A glutamate set among mostly hydrophobic side chains is the most distinctive residue of this site, which lies on a bacterial Cupin 2 conserved barrel domain-containing protein. The binder is a 116-residue nanobody (VHH).

Target sequence: MPTKLESPTKVESIGTKPKIIHEYIGLVNSKTNDLSIAQMESPCGWSEPGQRPDFNEYTVVLDGRLKVETEKDTIYVNKGQAIIAYAGEWVRYSTPDENGAKYLAVCVPAFTLETVHRDKEQYT

Starting nanobody: EVQLVESGGGLVQPGRSLTLSCAASGFFFSTSVTGWYRQAPGKQRELVAAIIVDVTKYADSVKGRFTISRDNAKNSIYLQMNSLRPEDTALYYCAASRMYGRQIYWGQGTQVTVSS

The predicted pose of the binder on its target:
């Protein structure tokens, strides 16, 4: 039998430039470890520091534009486009444009404290 | 700016209990992925316990002995460590990330030494 999930788990930060997250599938909403599927709404001027996660991240931009910095390049992902960030790659996401962005992110395996960064960055 | 400050470490005898705490500033545990890691000499840092929203996880080596909890009013997380063993000797780190964020924030660590 398929399992229907009636609603996502909403998470939002309090403070300046909060990002709104609806986790449809993942550790919290469905107790699954295979992957996470979350919709993000990031406001104008949102950014966060770069990191090398232990998951592959597949992002589809639904509205606005997502800026993706890598060690070599800067990539802009527009509405209707997608980007794949492989595990271990350094990436930094931001939404500098006036309307921010809405995007769907899939993490394989699921987003956890353990998968958000590599152990190498914990040492020296 | 984000700061995580651990406390409660010390020297204890085997079989005793100890409570670690971690207070955050510039960051809210209630809307984040948080936990405790430990690193023993010559070993890799390992996850001990984590809490995300209302879901908890534990390393197999500490299940039944350690309990993670969160006090949202004090913006703090705790690790209750019962039935301590010499192999629990390690530097214990508080760690946190925003939900679906890419930055891990770390405390400086608090030493726990379990010996006779």
């Amino acid at each position: 039998m398929p399992t229907k999930l009636e609603s996502p788990t909403k998470v939002e930060s309090i403070g300046t430039k909060p990002k709104i997250i609806h986790e449809y599938i993942g550790l919290v909403n469905s107790k699954t470890n295979d992957l996470s599927i979350a919709q993000m709404e990031s406001p104008c001027g949102w950014s966060e520091p770069g990191q090398r996660p232990d998951f592959n991240e597949y992002t589809v931009v639904l509205d606005g534009r997502l800026k993706v910095e890598t060690e070599k390049d800067t990539i802009y992902v527009n509405k209707g486009q997608a980007i794949i960030a492989y595990a271990g790659e350094w990436v930094r996401y931001s939404t500098p444009d006036e309307n921010g962005a809405k995007y769907l992110a899939v993490c394989v395996p699921a987003f956890t404290l353990e998968t958000v960064h590599r152990d190498k960055e914990q040492y020296t | 700016e984000v700061q995580l400050v651990e406390s409660g470490g010390g020297l204890v005898q085997p079989g005793r209990s100890l409570t670690l705490s971690c207070a955050a500033s510039g960051f809210f545990f209630s809307t984040s992925v948080t936990g405790w890691y430990r690193q023993a000499p010559g070993k890799q840092r390992e996850l001990v316990a984590a809490i995300i929203v209302d879901v908890t996880k534990y390393a197999d080596s500490v299940k039944g002995r350690f309990t993670i909890s969160r006090d949202n009013a004090k913006n703090s997380i705790y690790l209750q460590m019962n039935s301590l063993r010499p192999e629990d000797t390690a530097l214990y780190y508080c760690a946190a990330s925003r939900m679906y964020g890419r930055q891990i924030y770390w405390g400086q660590g608090t030493q726990v030494t379990v010996s006779s």

All structures here are computational predictions, and the outcomes are calculated from their interfaces rather than measured. Numbering runs sequentially along each chain, with no antibody scheme. Each candidate is built on, and compared with, the best design so far, called the working design.

The first candidate carries A95F, and the predicted verdict is strongly destabilizing for binding. Ala95, at the base of the binder's CDR3, only grazes Leu113 in a target helix. With phenylalanine there, the complex cannot be modelled reliably, so there are no new contacts to inspect. A reasonable inference is that the position has little room for a ring. Alanine stays.

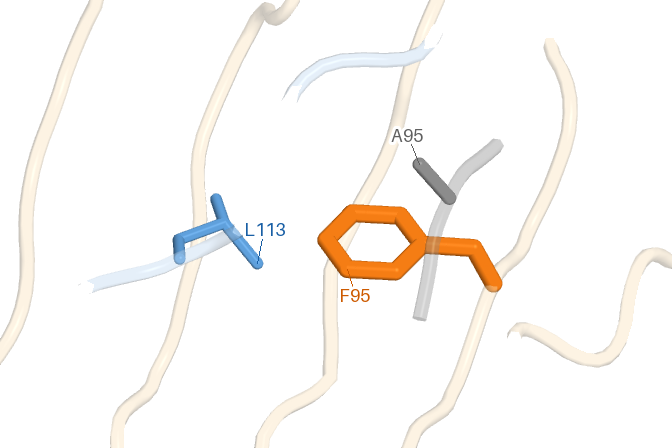
A95F beside target Leu113, with the old side chain in gray, the new one in orange and target residues in blue. Here and below, any dashes link polar atoms that lie close in one sampled model; some don't hold up in repeat predictions, and the text doesn't count them.

With K57Q, the binder is predicted to outperform the working design. Lys57 in CDR2 forms a salt bridge with target Glu114, whereas the neutral glutamine rests against target Leu27. Binder Ile52 also reaches Leu27, and binder Arg102 gains a backbone hydrogen bond to target Gln51. Charged groups pay to shed water when they pair, so a closer fit against the leucine may be worth more than the lost bridge. K57Q is carried forward.

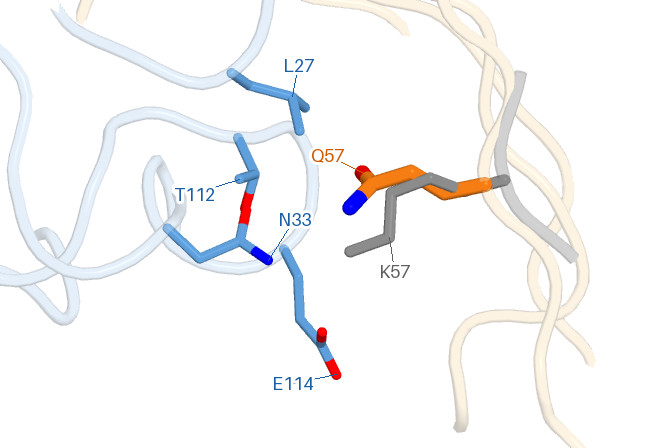
K57Q with target Leu27, Asn33, Thr112 and Glu114.

For T56I, predicted binding is essentially unchanged. Neither threonine nor isoleucine at this CDR2 position keeps a lasting contact with the target, which probably explains why trading a hydroxyl for more hydrocarbon matters so little. The replacement is not adopted here.

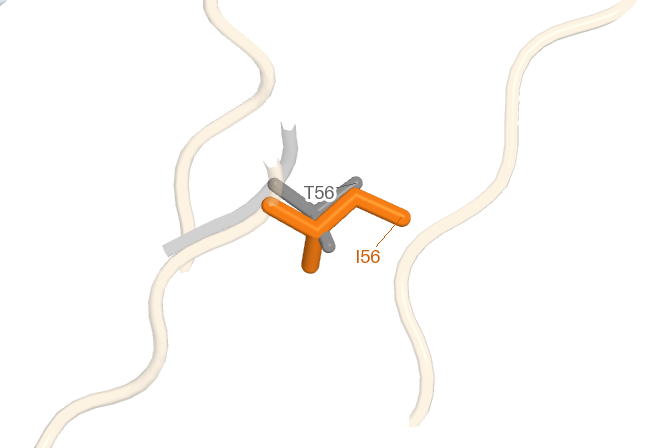
T56I, with no target residue near enough to be drawn.

When introduced into this binder, V33A greatly improves predicted binding. Val33 in CDR1 sits against target Phe111 and Leu113, and alanine keeps both partners. The differences appear elsewhere: binder Arg98 gains a hydrogen bond to the backbone of target Ile14, binder Met99 meets Phe111, and binder Ile104 gains a backbone hydrogen bond to target Gln51. Binder Ile52 loses its contact with target Val28.

Valine's branched side chain may hold the surfaces apart, so that trimming it lets CDR3 settle onto the target. V33A joins K57Q in the working design.

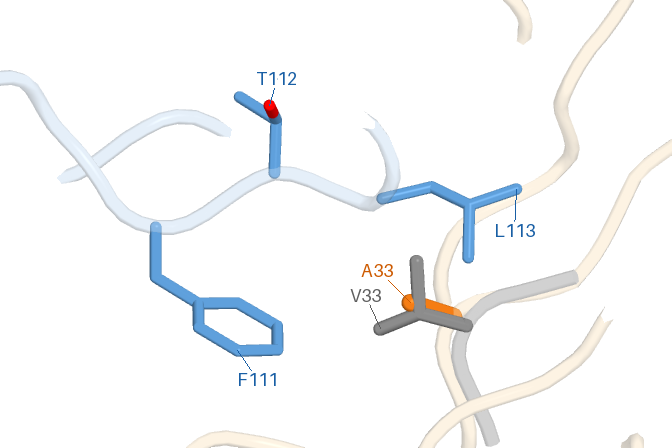
V33A against target Phe111, Thr112 and Leu113.

R102G makes computed binding about the same. Arg102 in CDR3 lies against target Pro53, Val91 and Tyr93, forms a salt bridge with Glu57 and makes a backbone hydrogen bond to Glu48. Glycine exchanges all this for a backbone hydrogen bond to target Gln51, while binder Gln103 and Ile104 lose theirs to that residue. The contacts do not explain why so much can go at so little cost. Arginine stays in the working design.

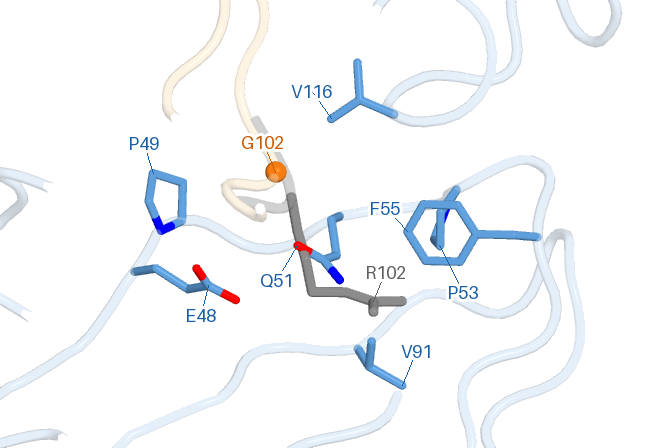
R102G among target residues including Glu48, Gln51, Pro53 and Val91.

Set against the working design, D54N is predicted to be roughly equivalent. Aspartate and asparagine at this CDR2 position both just brush target Val28. They are similar in shape, and the charge has no evident partner on the target, so removing it presumably changes little. Asp54 is retained.

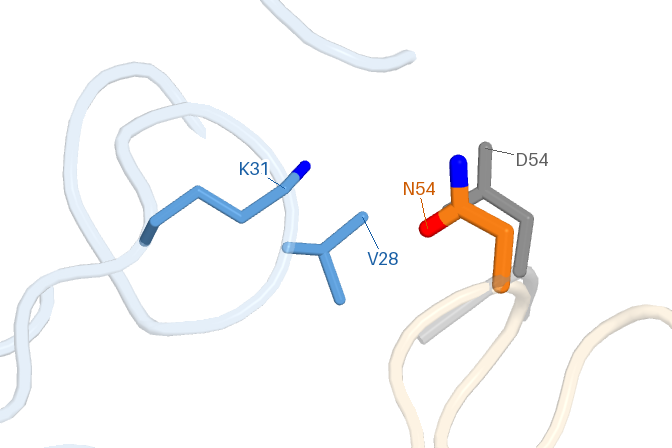
D54N near target Val28 and Lys31.

The next candidate combines F28I/T56I/R102K, and the predicted verdict is stabilizing for binding. In CDR1, Phe28 leans on target Ile14, which the smaller isoleucine hardly reaches. Binder position 56 again has no lasting contact. Lys102 keeps arginine's contacts with target Pro53, Val91 and Tyr93 and its salt bridge to Glu57, and it now lies against Glu48 and pairs with that charge too. The backbone hydrogen bonds from binder Gln103 and Ile104 to target Gln51 are lost.

Lysine's hydrocarbon stem and charged tip suit a hydrophobic patch flanked by acids, but the gain cannot be assigned to any single replacement. All three are carried forward.

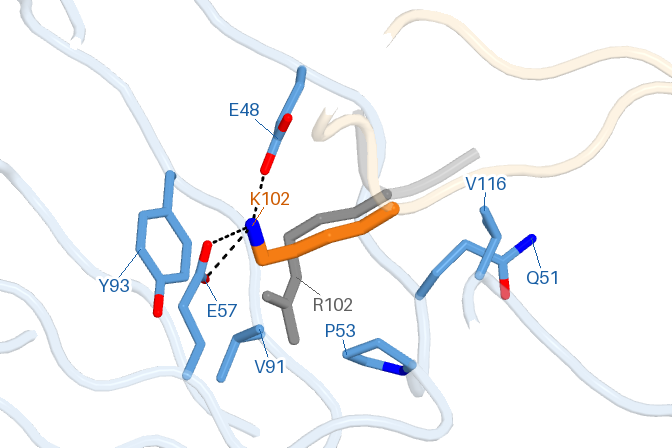
R102K with target residues including Glu48, Pro53, Glu57, Val91 and Tyr93.

With T31V, the binder is predicted to underperform the working design. Thr31 in CDR1 makes only glancing contact with target Val11 and Glu12, and so does valine, leaving the loss unexplained by contacts. The two are nearly the same shape, so the hydroxyl may help by interacting with water or supporting the loop. Threonine stays.

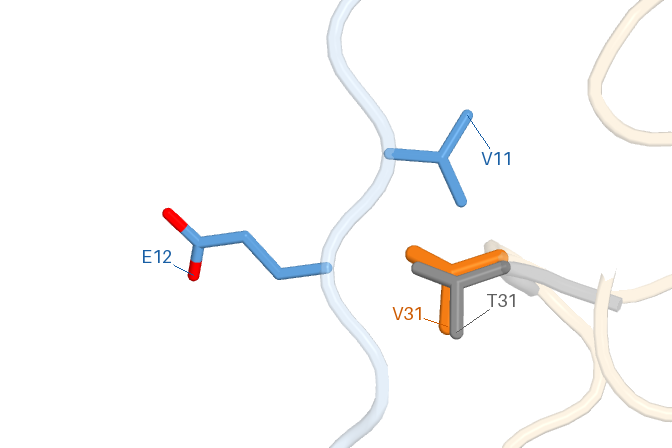
T31V beside target Val11 and Glu12.

For I52V/A95D/I104Y, predicted binding is greatly weakened. In CDR2, Ile52 touches target Leu27 and Thr112, while valine keeps only Leu27. In CDR3, Asp95 trades alanine's light touch on target Leu113 for a hydrogen bond to His117, and Tyr104 keeps isoleucine's contact with His117 but loses Leu113. Binder Trp106 picks up target Tyr123, and binder Ala33 loses target Phe111.

Placing a charge near the leucine while thinning the hydrophobic contacts could outweigh the new hydrogen bond, although the three effects cannot be separated. None of these replacements is kept.

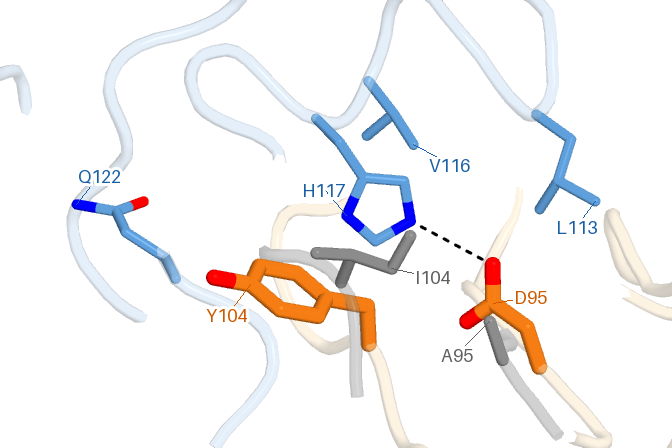
I104Y and A95D with target Leu113, Val116, His117 and Gln122.

Introducing M99F has no appreciable effect on predicted binding. Met99 in CDR3 lies against target Val11 and Phe111. Phenylalanine keeps both and also reaches target Ile21, Glu23 and Val28. Either hydrophobic side chain seems adequate, and touching more residues need not make a better interface. The working design keeps methionine.

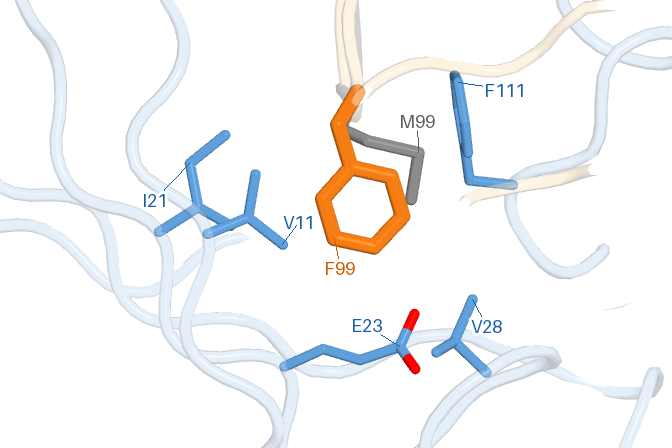
M99F among target Val11, Ile21, Glu23, Val28 and Phe111.

S97A makes modelled binding little different. Serine and alanine at this CDR3 position both rest on target Val116, suggesting that the hydroxyl is dispensable. Binder Val55 loses target Val28, and binder Lys102 loses its packing and salt bridge with target Glu48, with no evident penalty. Serine is retained.

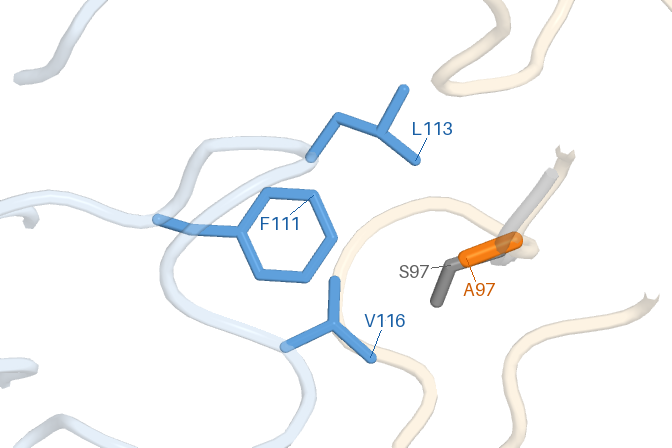
S97A with target Phe111, Leu113 and Val116.

Compared with the working design, Y100V is predicted to be far worse. Tyr100 in CDR3 fits among target Ile21, Glu23, Ser36, Ala38, Met40, Cys107 and Phe111. It hydrogen-bonds to Ser36 and to Glu23, the glutamate in those hydrophobic surroundings. The valine candidate yields no trustworthy model of the complex. Tyrosine offers a ring for the nonpolar walls and a hydroxyl for the polar groups, and valine probably lacks both the reach and the chemistry to stand in. Tyrosine stays.

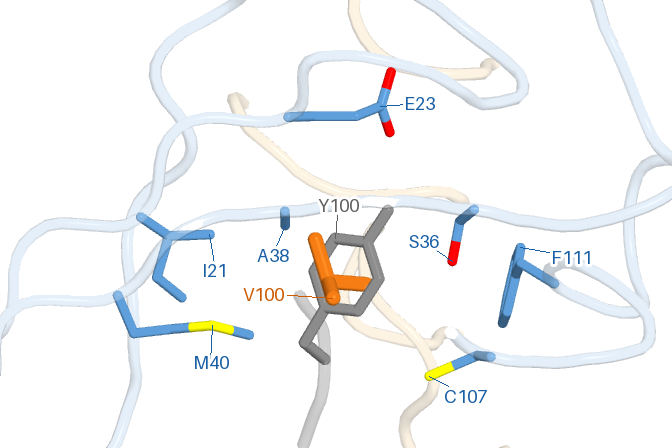
Y100V with target Ile21, Glu23, Ser36, Ala38, Met40, Cys107 and Phe111.

Another candidate carries T31S/S97A/K102G, and the predicted verdict is about neutral for binding. Binder Ser31 skims target Val11 and Glu12 as threonine does, and binder Ala97 keeps target Val116. Gly102 gives up lysine's packing and its salt bridges to target Glu48 and Glu57, making a backbone hydrogen bond to Gln51 instead.

Effects could offset one another here, but the result echoes R102G. Perhaps ordering and desolvating a long charged side chain costs about as much as its contacts return. The working design is unchanged.

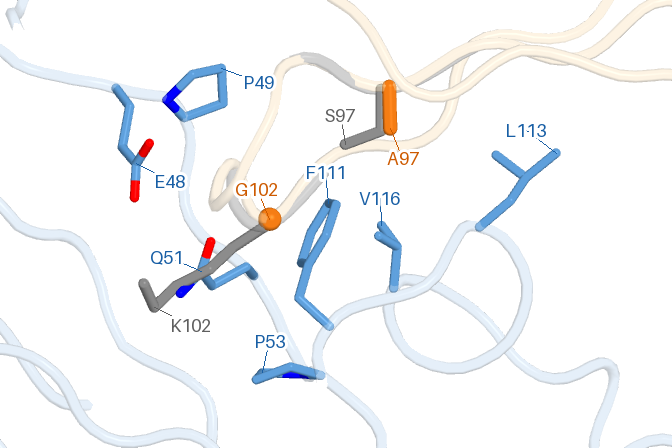
K102G and S97A with target residues including Glu48, Gln51, Pro53 and Val116.

With I52L, the binder is expected to underperform the working design. Leucine keeps this CDR2 position's contacts with target Leu27 and Thr112 and adds Phe111, but binder Arg98 no longer lies against target Ile14. Moving the side chain's branch point may shift how the nanobody sits, at a cost elsewhere in the interface. Isoleucine stays.

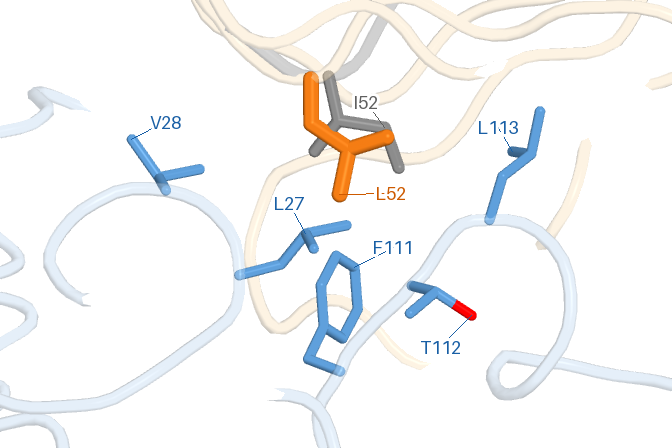
I52L among target Leu27, Val28, Phe111, Thr112 and Leu113.

For Y100N, computed binding is greatly weakened. Of the target residues surrounding binder Tyr100, asparagine touches only Met40, and the hydrogen bonds to Glu23 and Ser36 disappear. Its amide can hydrogen-bond, but is probably too short to reach those partners. Together with Y100V, this suggests that a small side chain cannot serve this pocket, whether polar or nonpolar. The replacement is dropped.

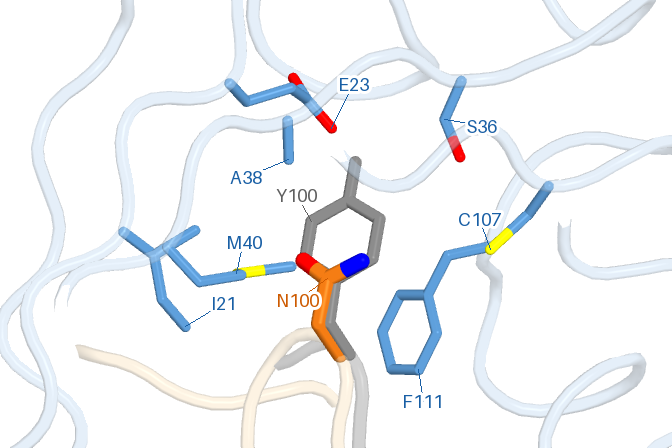
Y100N with target residues including Glu23, Ser36, Met40 and Phe111.

When introduced into this binder, Q103P severely impairs predicted binding. Gln103 in CDR3 lies along target Pro49 and Gln51, whereas proline holds no stable contact. The losses spread: binder Val55, Ser97 and Lys102 stop packing against target Val28, Val116 and Glu48, respectively. Proline restricts the backbone and lacks an amide hydrogen, so it plausibly distorts the loop. Glutamine stays.

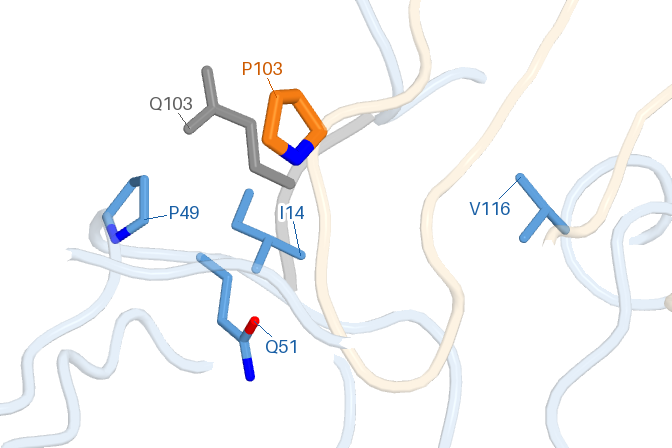
Q103P with target Ile14, Pro49, Gln51 and Val116.

The best design overall carries F28I/V33A/T56I/K57Q/R102K. Its predicted binding is far better than that of the starting nanobody, and its interface is modelled with confidence.

Final nanobody: EVQLVESGGGLVQPGRSLTLSCAASGFIFSTSATGWYRQAPGKQRELVAAIIVDVIQYADSVKGRFTISRDNAKNSIYLQMNSLRPEDTALYYCAASRMYGKQIYWGQGTQVTVSS

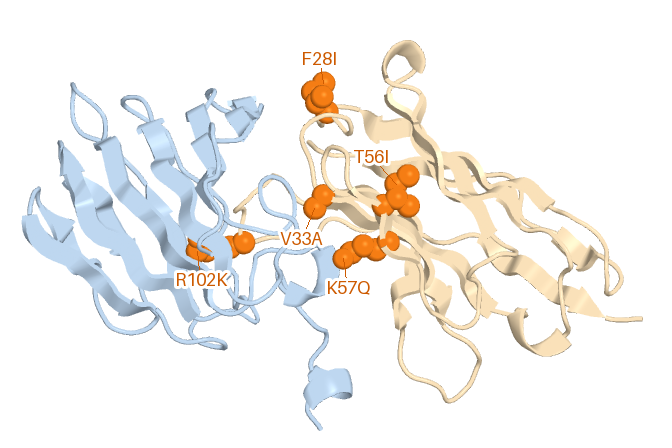
The whole final complex, with the target in pale blue, the binder in pale orange and the side chains that differ from the start as orange spheres.

Against this target, the predictions favor a tyrosine at binder position 100, filling the hydrophobic pocket and hydrogen-bonding to target Glu23 and Ser36. Near target Phe111 and Leu113 they favor small binder residues, with alanine at 33 and 95, alongside the hydrophobic contact from Ile104. In CDR2, facing target Leu27, they prefer isoleucine to leucine at 52 and glutamine to lysine at 57.

There is more freedom elsewhere on the binder. Position 99 accepts methionine or phenylalanine, 97 accepts serine or alanine, and 54 and 56 tolerate the replacements tried. Lys102 complements target Glu48 and Glu57, although candidates with glycine there fare about as well. The predictions argue against shrinking Tyr100, adding bulk at 95, putting valine at 31 or proline at 103, and combining I52V/A95D/I104Y.